Interviewer: The target is a bacterial transferase hexapeptide repeat protein, or possibly one domain of it, and the binder is a nanobody, numbered sequentially along its chain.

Target sequence: MTIGKGSAMAPNTSLRNGERISIGDNCHIGERCSLWAGESNGKISIGDFVSLAPNVFITASDYQFKKGLNFRQQAKRDRDVTIGNDVWIGTNVTITAGVTIGDGCIIAAGAVVTKDLSPNSIAGGVPAKKIKERV

Starting nanobody: QVQLQESGGGLVQAGGSLRLSCAASGSITSISYMGWYRQAPGKQRELVAAIMEGDFTRYANSVKGRFTISRDNAANTVYLQMNSLKPEDTAVYYCNVVNFPSATRADDYWGQGTQVTVSS

Where is the site?

Designer: It spans strands and loops around target Trp88, Ile106 and Ile122, reaching from His28 to the C-terminal Arg134 and Val135. All structures and binding outcomes here are computed predictions, not measurements.

Interviewer: Call the best design so far the template. Does Val98→Pro give better affinity than the starting template?

Designer: No, far poorer predicted affinity. Val98 in CDR3 rests against target Ile106 and Ile122, whereas the mutant has no reliable docked position. Proline restricts the backbone and removes its amide hydrogen, so it may distort the loop.

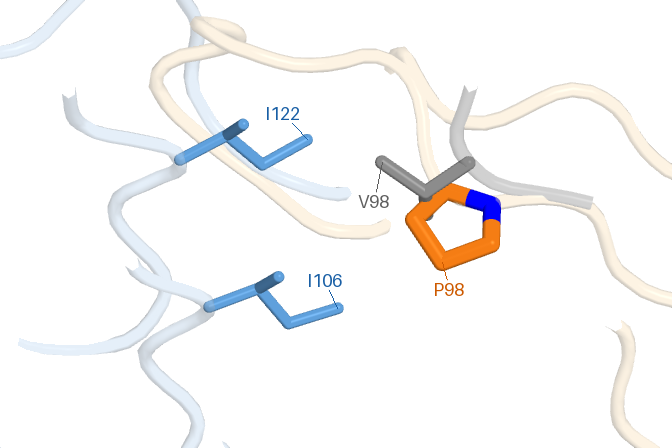
Val98→Pro overlaid on the earlier pose near target Ile106 and Ile122, with the old side chain gray, the new orange and target residues blue. The close-ups each come from a single predicted structure, whose polar contacts are dashed; the discussion ignores those that don't recur across predictions.

Interviewer: Tell me whether Ile31→Arg, Tyr33→Phe, Met52→Phe and Glu53→Asp together leave binding better or worse.

Designer: Better, by prediction, and this becomes the template. In CDR2, Met52 meets only target Trp88, while Phe52 also covers Ile89, Gly90 and Ile106. Asp53 hydrogen-bonds to target Thr91, where glutamate had no stable contact. In CDR1, Arg31 newly reaches target Ala109, and Phe33 keeps tyrosine's partners, Trp88 and Ile106. No single change can claim the gain.

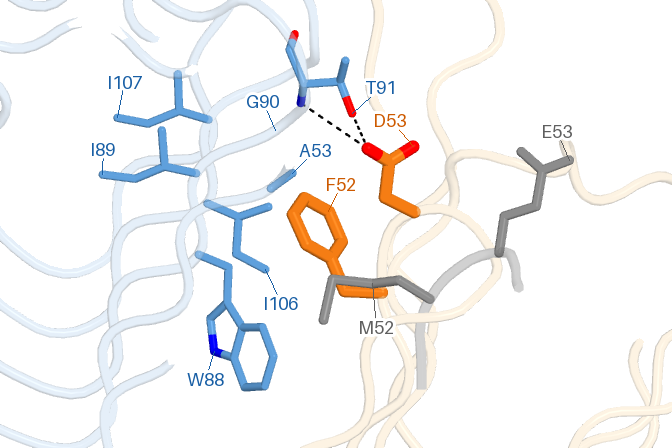
Met52→Phe and Glu53→Asp near target Trp88, Ile89, Gly90, Thr91 and Ile106.

Interviewer: Pick the word for the Phe52→Ala mutant's binding: stronger or weaker?

Designer: Weaker, as modelled. Alanine retains only target Trp88, and binder Asp53 loses its bond to the target's Thr91 backbone. A methyl group seems too small to cover this patch.

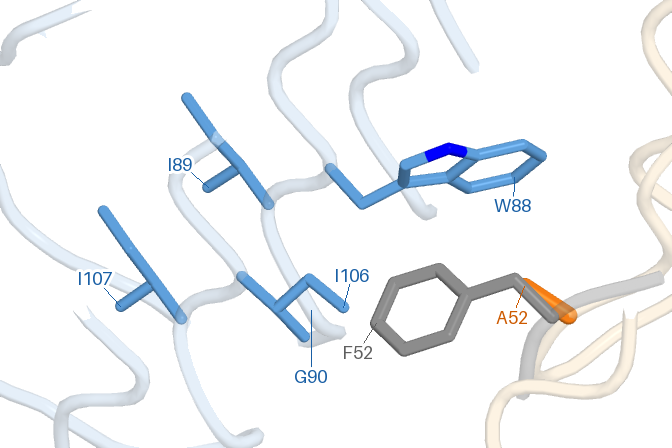
Phe52→Ala near target Trp88, Ile89, Gly90 and Ile106.

Interviewer: True or false: Asn96→Gly would boost affinity.

Designer: False; predicted affinity goes down. Asn96 in CDR3 hydrogen-bonds to target Arg134, and glycine has no side chain to offer. Framework Arg45 also loses its bond to target Val135, and binder Phe52 leaves target Ile106. A new salt bridge from binder Asp108 to target Lys132 apparently cannot compensate.

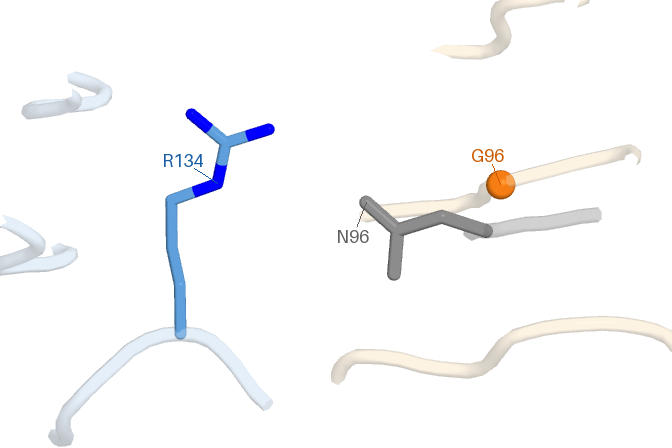
Asn96→Gly beside target Arg134.

Interviewer: Is the mutant with Phe56→Met, Asn96→Gly and Asp108→Glu a weaker or stronger partner?

Designer: Stronger, the prediction suggests, so all three enter the template. In CDR2, Met56 keeps target His28 and Ala53, trading Pro54 for Ser51, Leu52 and Trp88. In CDR3, Glu108 keeps the bond to the target's Val135 backbone and leans on that residue instead of Ile122. Gly96 again loses target Arg134, so the other changes probably outweigh its cost.

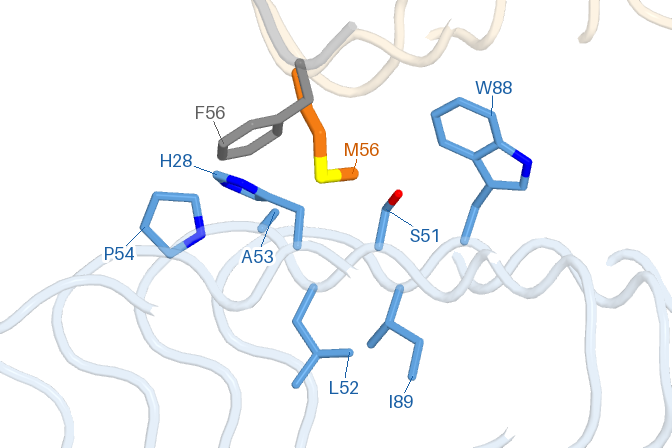
Phe56→Met among target His28, Ser51, Leu52, Ala53, Pro54 and Trp88.

Interviewer: Would ordering Met56→Phe give me a better binder?

Designer: No, a far worse one is predicted. Phenylalanine keeps methionine's other partners but misses target Trp88. Binder Arg58 also loses its salt bridge to target Asp86, and binder Phe52 loses target Ile106. Flexible methionine probably fits here without disturbing its neighbours as a rigid ring does.

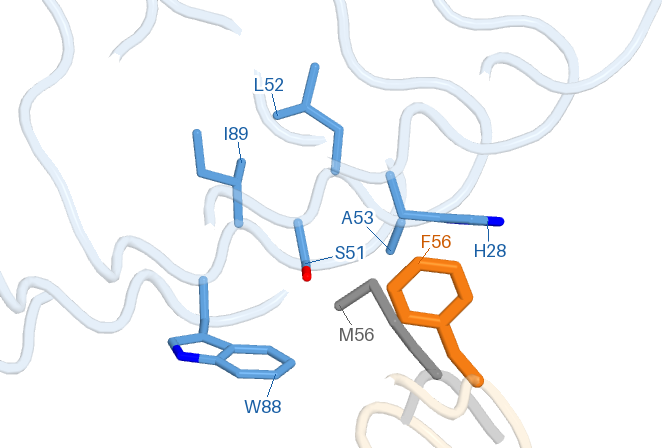
Met56→Phe among target His28, Ser51, Leu52, Ala53 and Trp88.

Interviewer: Does Ala106→Leu improve affinity over the template?

Designer: No, computed affinity is far poorer. Ala106 in CDR3 sits against target Ile131, and with leucine no dependable complex emerges. Both are hydrophobic, so the likely problem is lack of room.

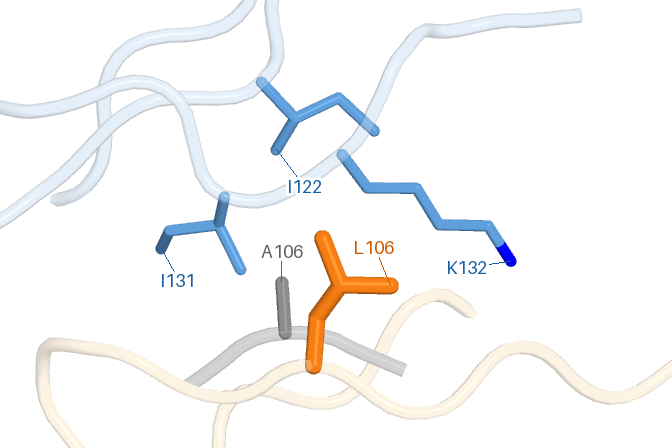
Ala106→Leu near target Ile122, Ile131 and Lys132.

Interviewer: Do Ala50→Trp, Asp53→Thr and Phe100→Leu leave binding better or worse?

Designer: Far worse in the prediction, with no convincing binding arrangement. In the template, Ala50 in CDR2 touches target Trp88, Asp53 bonds to target Thr91, and Phe100 in CDR3 covers target Ile106, Ala108 and Ile122. Tryptophan might crowd the interface while leucine underfills it, but the effects cannot be separated.

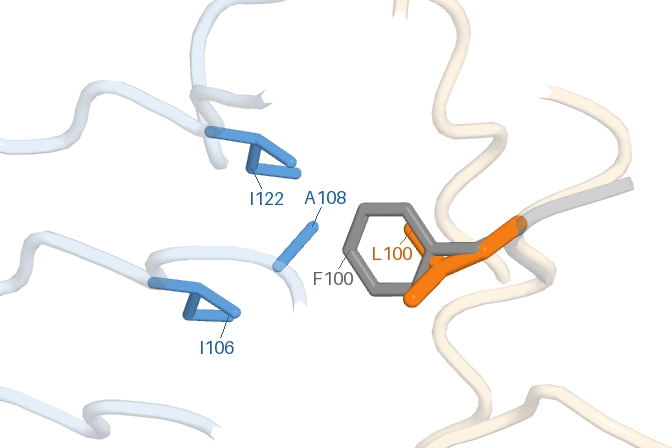
Phe100→Leu near target Ile106, Ala108 and Ile122.

Interviewer: Pick the word for Gly96→Asn: stronger or weaker?

Designer: Much stronger, as computed, making this the template. Asparagine only grazes target Arg134, while binder Val98 regains target Ile106 and binder Arg31 loses its hold on target Ala109. Those shifts hardly explain so large a gain. Asparagine may steady the base of CDR3 better than flexible glycine, which would fit the earlier loss with Asn96→Gly alone.

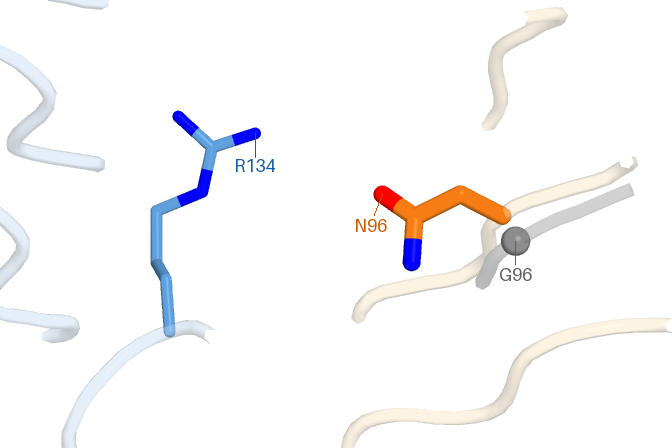
Gly96→Asn beside target Arg134.

Interviewer: True or false: Arg31→Leu, Gly54→Leu and Arg58→Leu would raise affinity.

Designer: False; modelled affinity falls sharply. Arg58 in CDR2 forms a salt bridge with target Asp86 and hydrogen-bonds to Ser51 and the Phe49 and Val87 backbones. Leucine still lies against target Phe49 and Trp88 but supplies none of that polar chemistry. Leu54 settles against target Pro54 and Thr91, while binder Asp53 loses a Thr91 bond. Position 31 stays marginal. Losing Arg58 is a plausible cause, though it is not isolated.

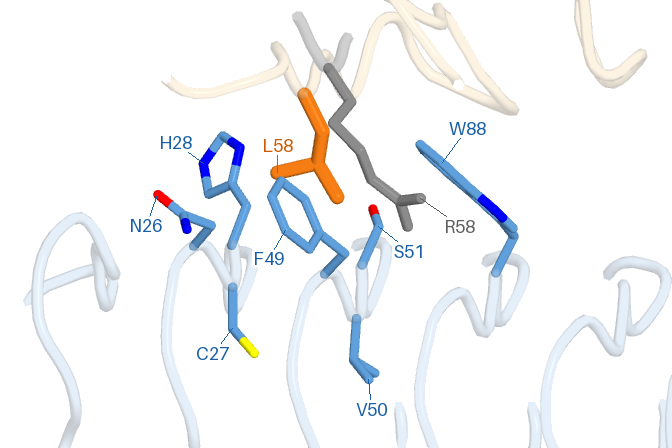
Arg58→Leu near target Cys27, Phe49, Val50, Ser51 and Trp88.

Interviewer: Is the mutant with Phe33→Asn, Phe52→His and Asp107→Gly a weaker or stronger partner?

Designer: Much weaker, the model suggests. Asn33 only brushes target Trp88 and Ile106, where phenylalanine sat firmly. His52 meets target Ser51 and Trp88 but gives up Ile89, Gly90 and Ile106. Position 107 in CDR3 hardly reaches target Lys132 either way. Polar replacements probably suit this hydrophobic patch poorly.

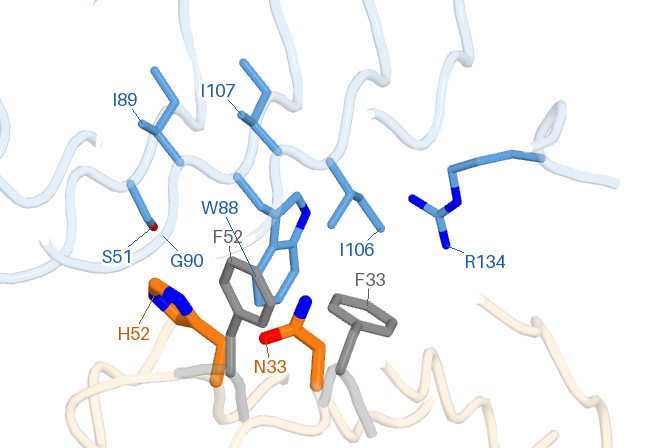
Phe52→His and Phe33→Asn near target Ser51, Trp88, Ile89, Gly90 and Ile106.

Interviewer: Would ordering Phe52→Ile, Ala103→Arg and Glu108→Tyr get me a better binder?

Designer: No, expect a far worse one. Ile52 holds only target Trp88. Arg103 in CDR3 preserves alanine's backbone bond with target Gly125 and adds Gly110. Tyr108 trades target Arg134 for Ile122, and binder Arg45 loses target Val135. The additions apparently fail to offset the losses.

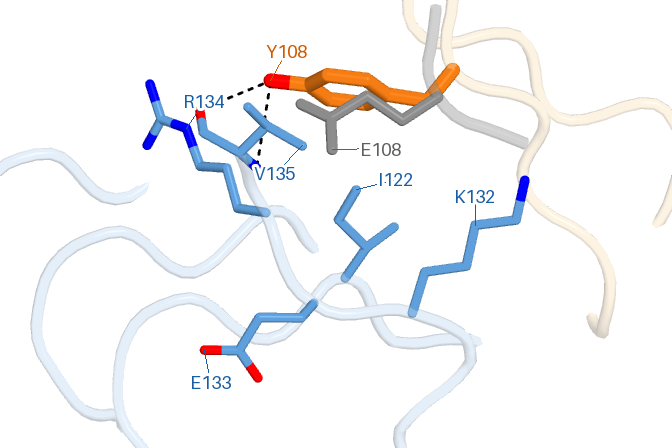
Glu108→Tyr near target Ile122, Arg134 and Val135.

Interviewer: Do Asp53→Pro, Phe100→Trp, Asp107→Phe and Glu108→Leu give better affinity?

Designer: No, far poorer predicted affinity, and the mutant's placement is uncertain. Proline cannot reproduce Asp53's side-chain bonding to target Thr91, and tryptophan may overfill Phe100's spot on target Ile106, Ala108 and Ile122. The other changes remove negative charges near target Lys132 and Arg134. Any of these could contribute.

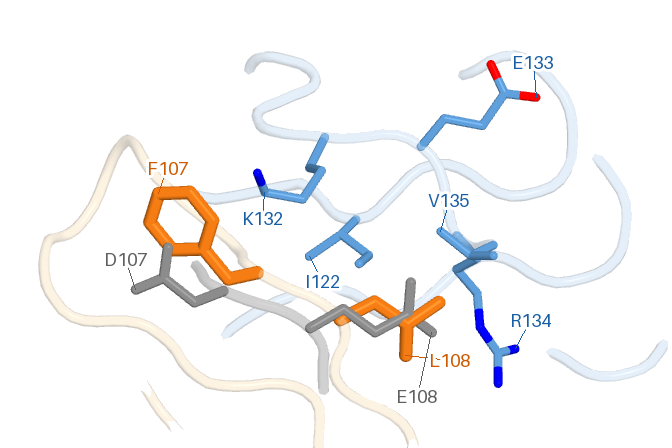
Glu108→Leu and Asp107→Phe overlaid on the earlier pose near target Ile122, Lys132, Arg134 and Val135.

Interviewer: Tell me whether Phe33→Tyr, Phe52→Gln and Met56→Phe leave binding better or worse.

Designer: Far worse, as modelled. Tyr33 keeps the ring's contacts and adds hydrogen bonds to the target's Gly90 and Ile107 backbones. Gln52 swaps hydrophobic coverage for bonds to target Ser51 and Ile89, and Phe56 leaves target Ser51 and Trp88 for Gly30 and Pro54. New hydrogen bonds must compete with water, and here they seem a poor exchange for close packing.

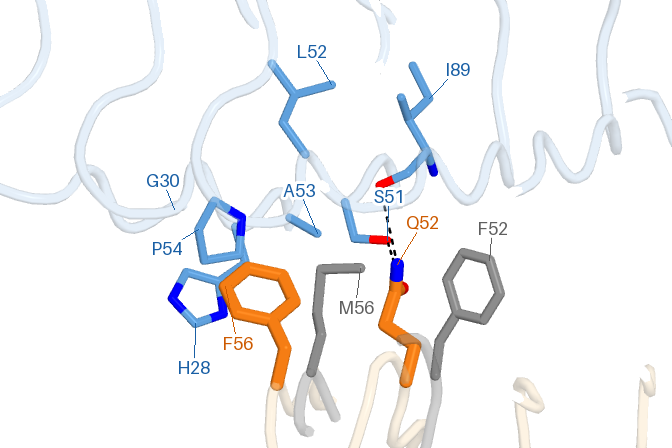
Met56→Phe and Phe52→Gln near target His28, Gly30, Ser51, Pro54 and Ile89.

Interviewer: Stronger or weaker binding with Phe52→Leu, Arg58→Lys and Thr104→Leu?

Designer: Much weaker, by prediction. Leu52 reaches only target Trp88. Lys58 keeps the salt bridge to target Asp86 and the Phe49 bond, but loses the bonds to Ser51 and Val87. Position 104 in CDR3 stays peripheral. Matching hydrophobicity or charge may not be enough without the flat ring or arginine's broad bonding group.

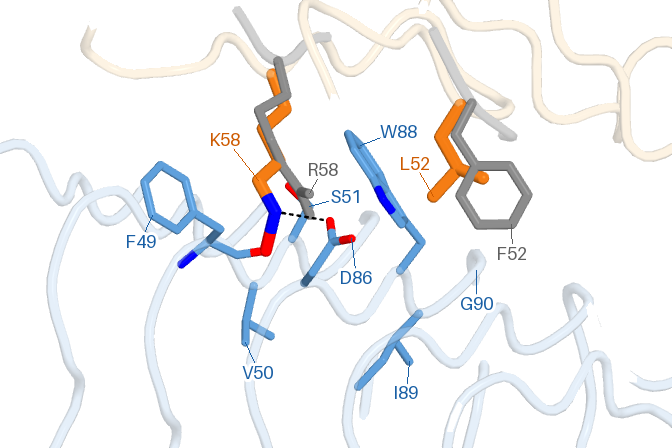
Arg58→Lys and Phe52→Leu near target Phe49, Ser51, Asp86, Trp88 and Ile89.

Interviewer: True or false: Glu108→Tyr alone would boost affinity.

Designer: False; computed affinity drops. Tyrosine keeps target Arg134 and Val135 and adds Ile122. However, binder Val98 loses target Ile106, binder Arg45 loses target Val135, and binder Met56 loses target His28. The bulky ring may nudge the whole nanobody out of place.

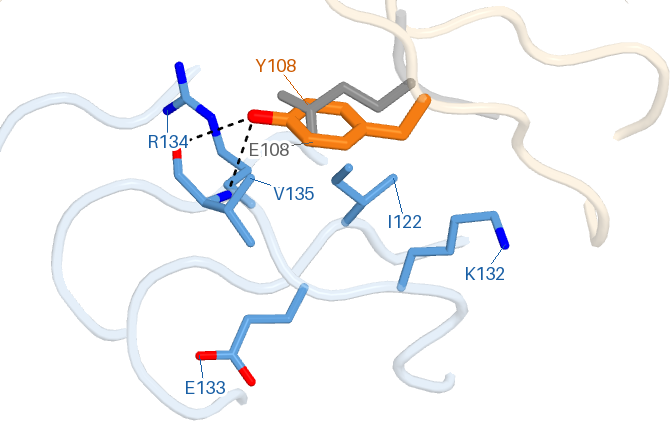
Glu108→Tyr beside target Ile122, Arg134 and Val135.

Interviewer: Is the mutant with Phe33→Ile, Met56→Phe and Arg105→Asp a weaker or stronger partner?

Designer: Far weaker, it appears from the prediction. Ile33 keeps target Trp88 but loses Ile106, and Phe56 again misses Trp88. Position 105 in CDR3 only skims target Ile131 with either charge. Framework Tyr37 and Arg45 also lose their bonds to target Arg134 and Val135. Phe56 is a suspect, given its cost alone, but may share the blame.

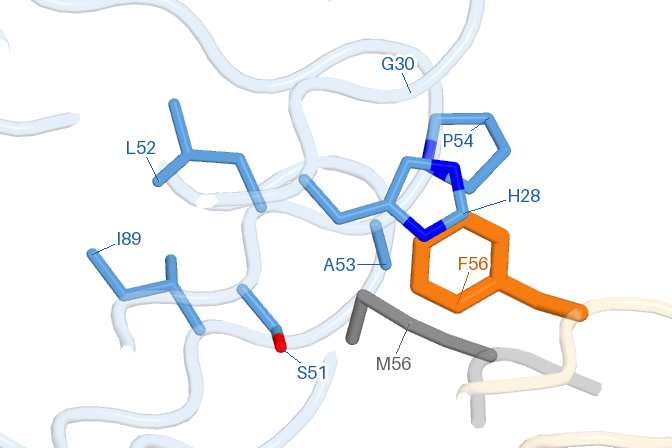
Met56→Phe near target His28, Gly30, Ser51, Leu52, Ala53 and Pro54.

Interviewer: Which design comes out best overall?

Designer: The template formed by restoring Asn96. It carries Ile31→Arg, Tyr33→Phe, Met52→Phe, Glu53→Asp, Phe56→Met and Asp108→Glu, and is predicted to bind far better than the start, with a confidently modelled interface.

Final nanobody: QVQLQESGGGLVQAGGSLRLSCAASGSITSRSFMGWYRQAPGKQRELVAAIFDGDMTRYANSVKGRFTISRDNAANTVYLQMNSLKPEDTAVYYCNVVNFPSATRADEYWGQGTQVTVSS

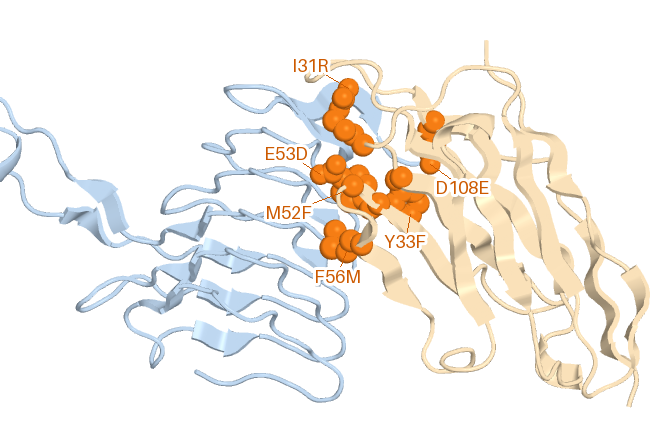
The whole final complex, with the target pale blue, the binder pale orange and side chains that differ from the start as orange spheres.

Interviewer: So what does this target want from a binder?

Designer: The predictions favor well-fitted hydrophobic side chains over target Trp88, Ile106 and Ile122, supplied by binder Phe33, Phe52, Met56, Val98 and Phe100, with small alanines at 50 and 106. Around that core, they favor Arg58 facing target Asp86, Asp53 at target Thr91, and Tyr37, Arg45, Asn96 and Glu108 by the target's C-terminus. Binder Ala103 contributes through its backbone.

Single changes give the clearest warnings: avoid alanine at 52, phenylalanine at 56, glycine at 96, proline at 98, leucine at 106 and tyrosine at 108. The preferences at 33, 50, 53, 58 and 100 are less certain, because they rest on combined changes. Overall, the predictions favor preserving the fit around target Trp88 over adding bulk or hydrogen bonds at its expense.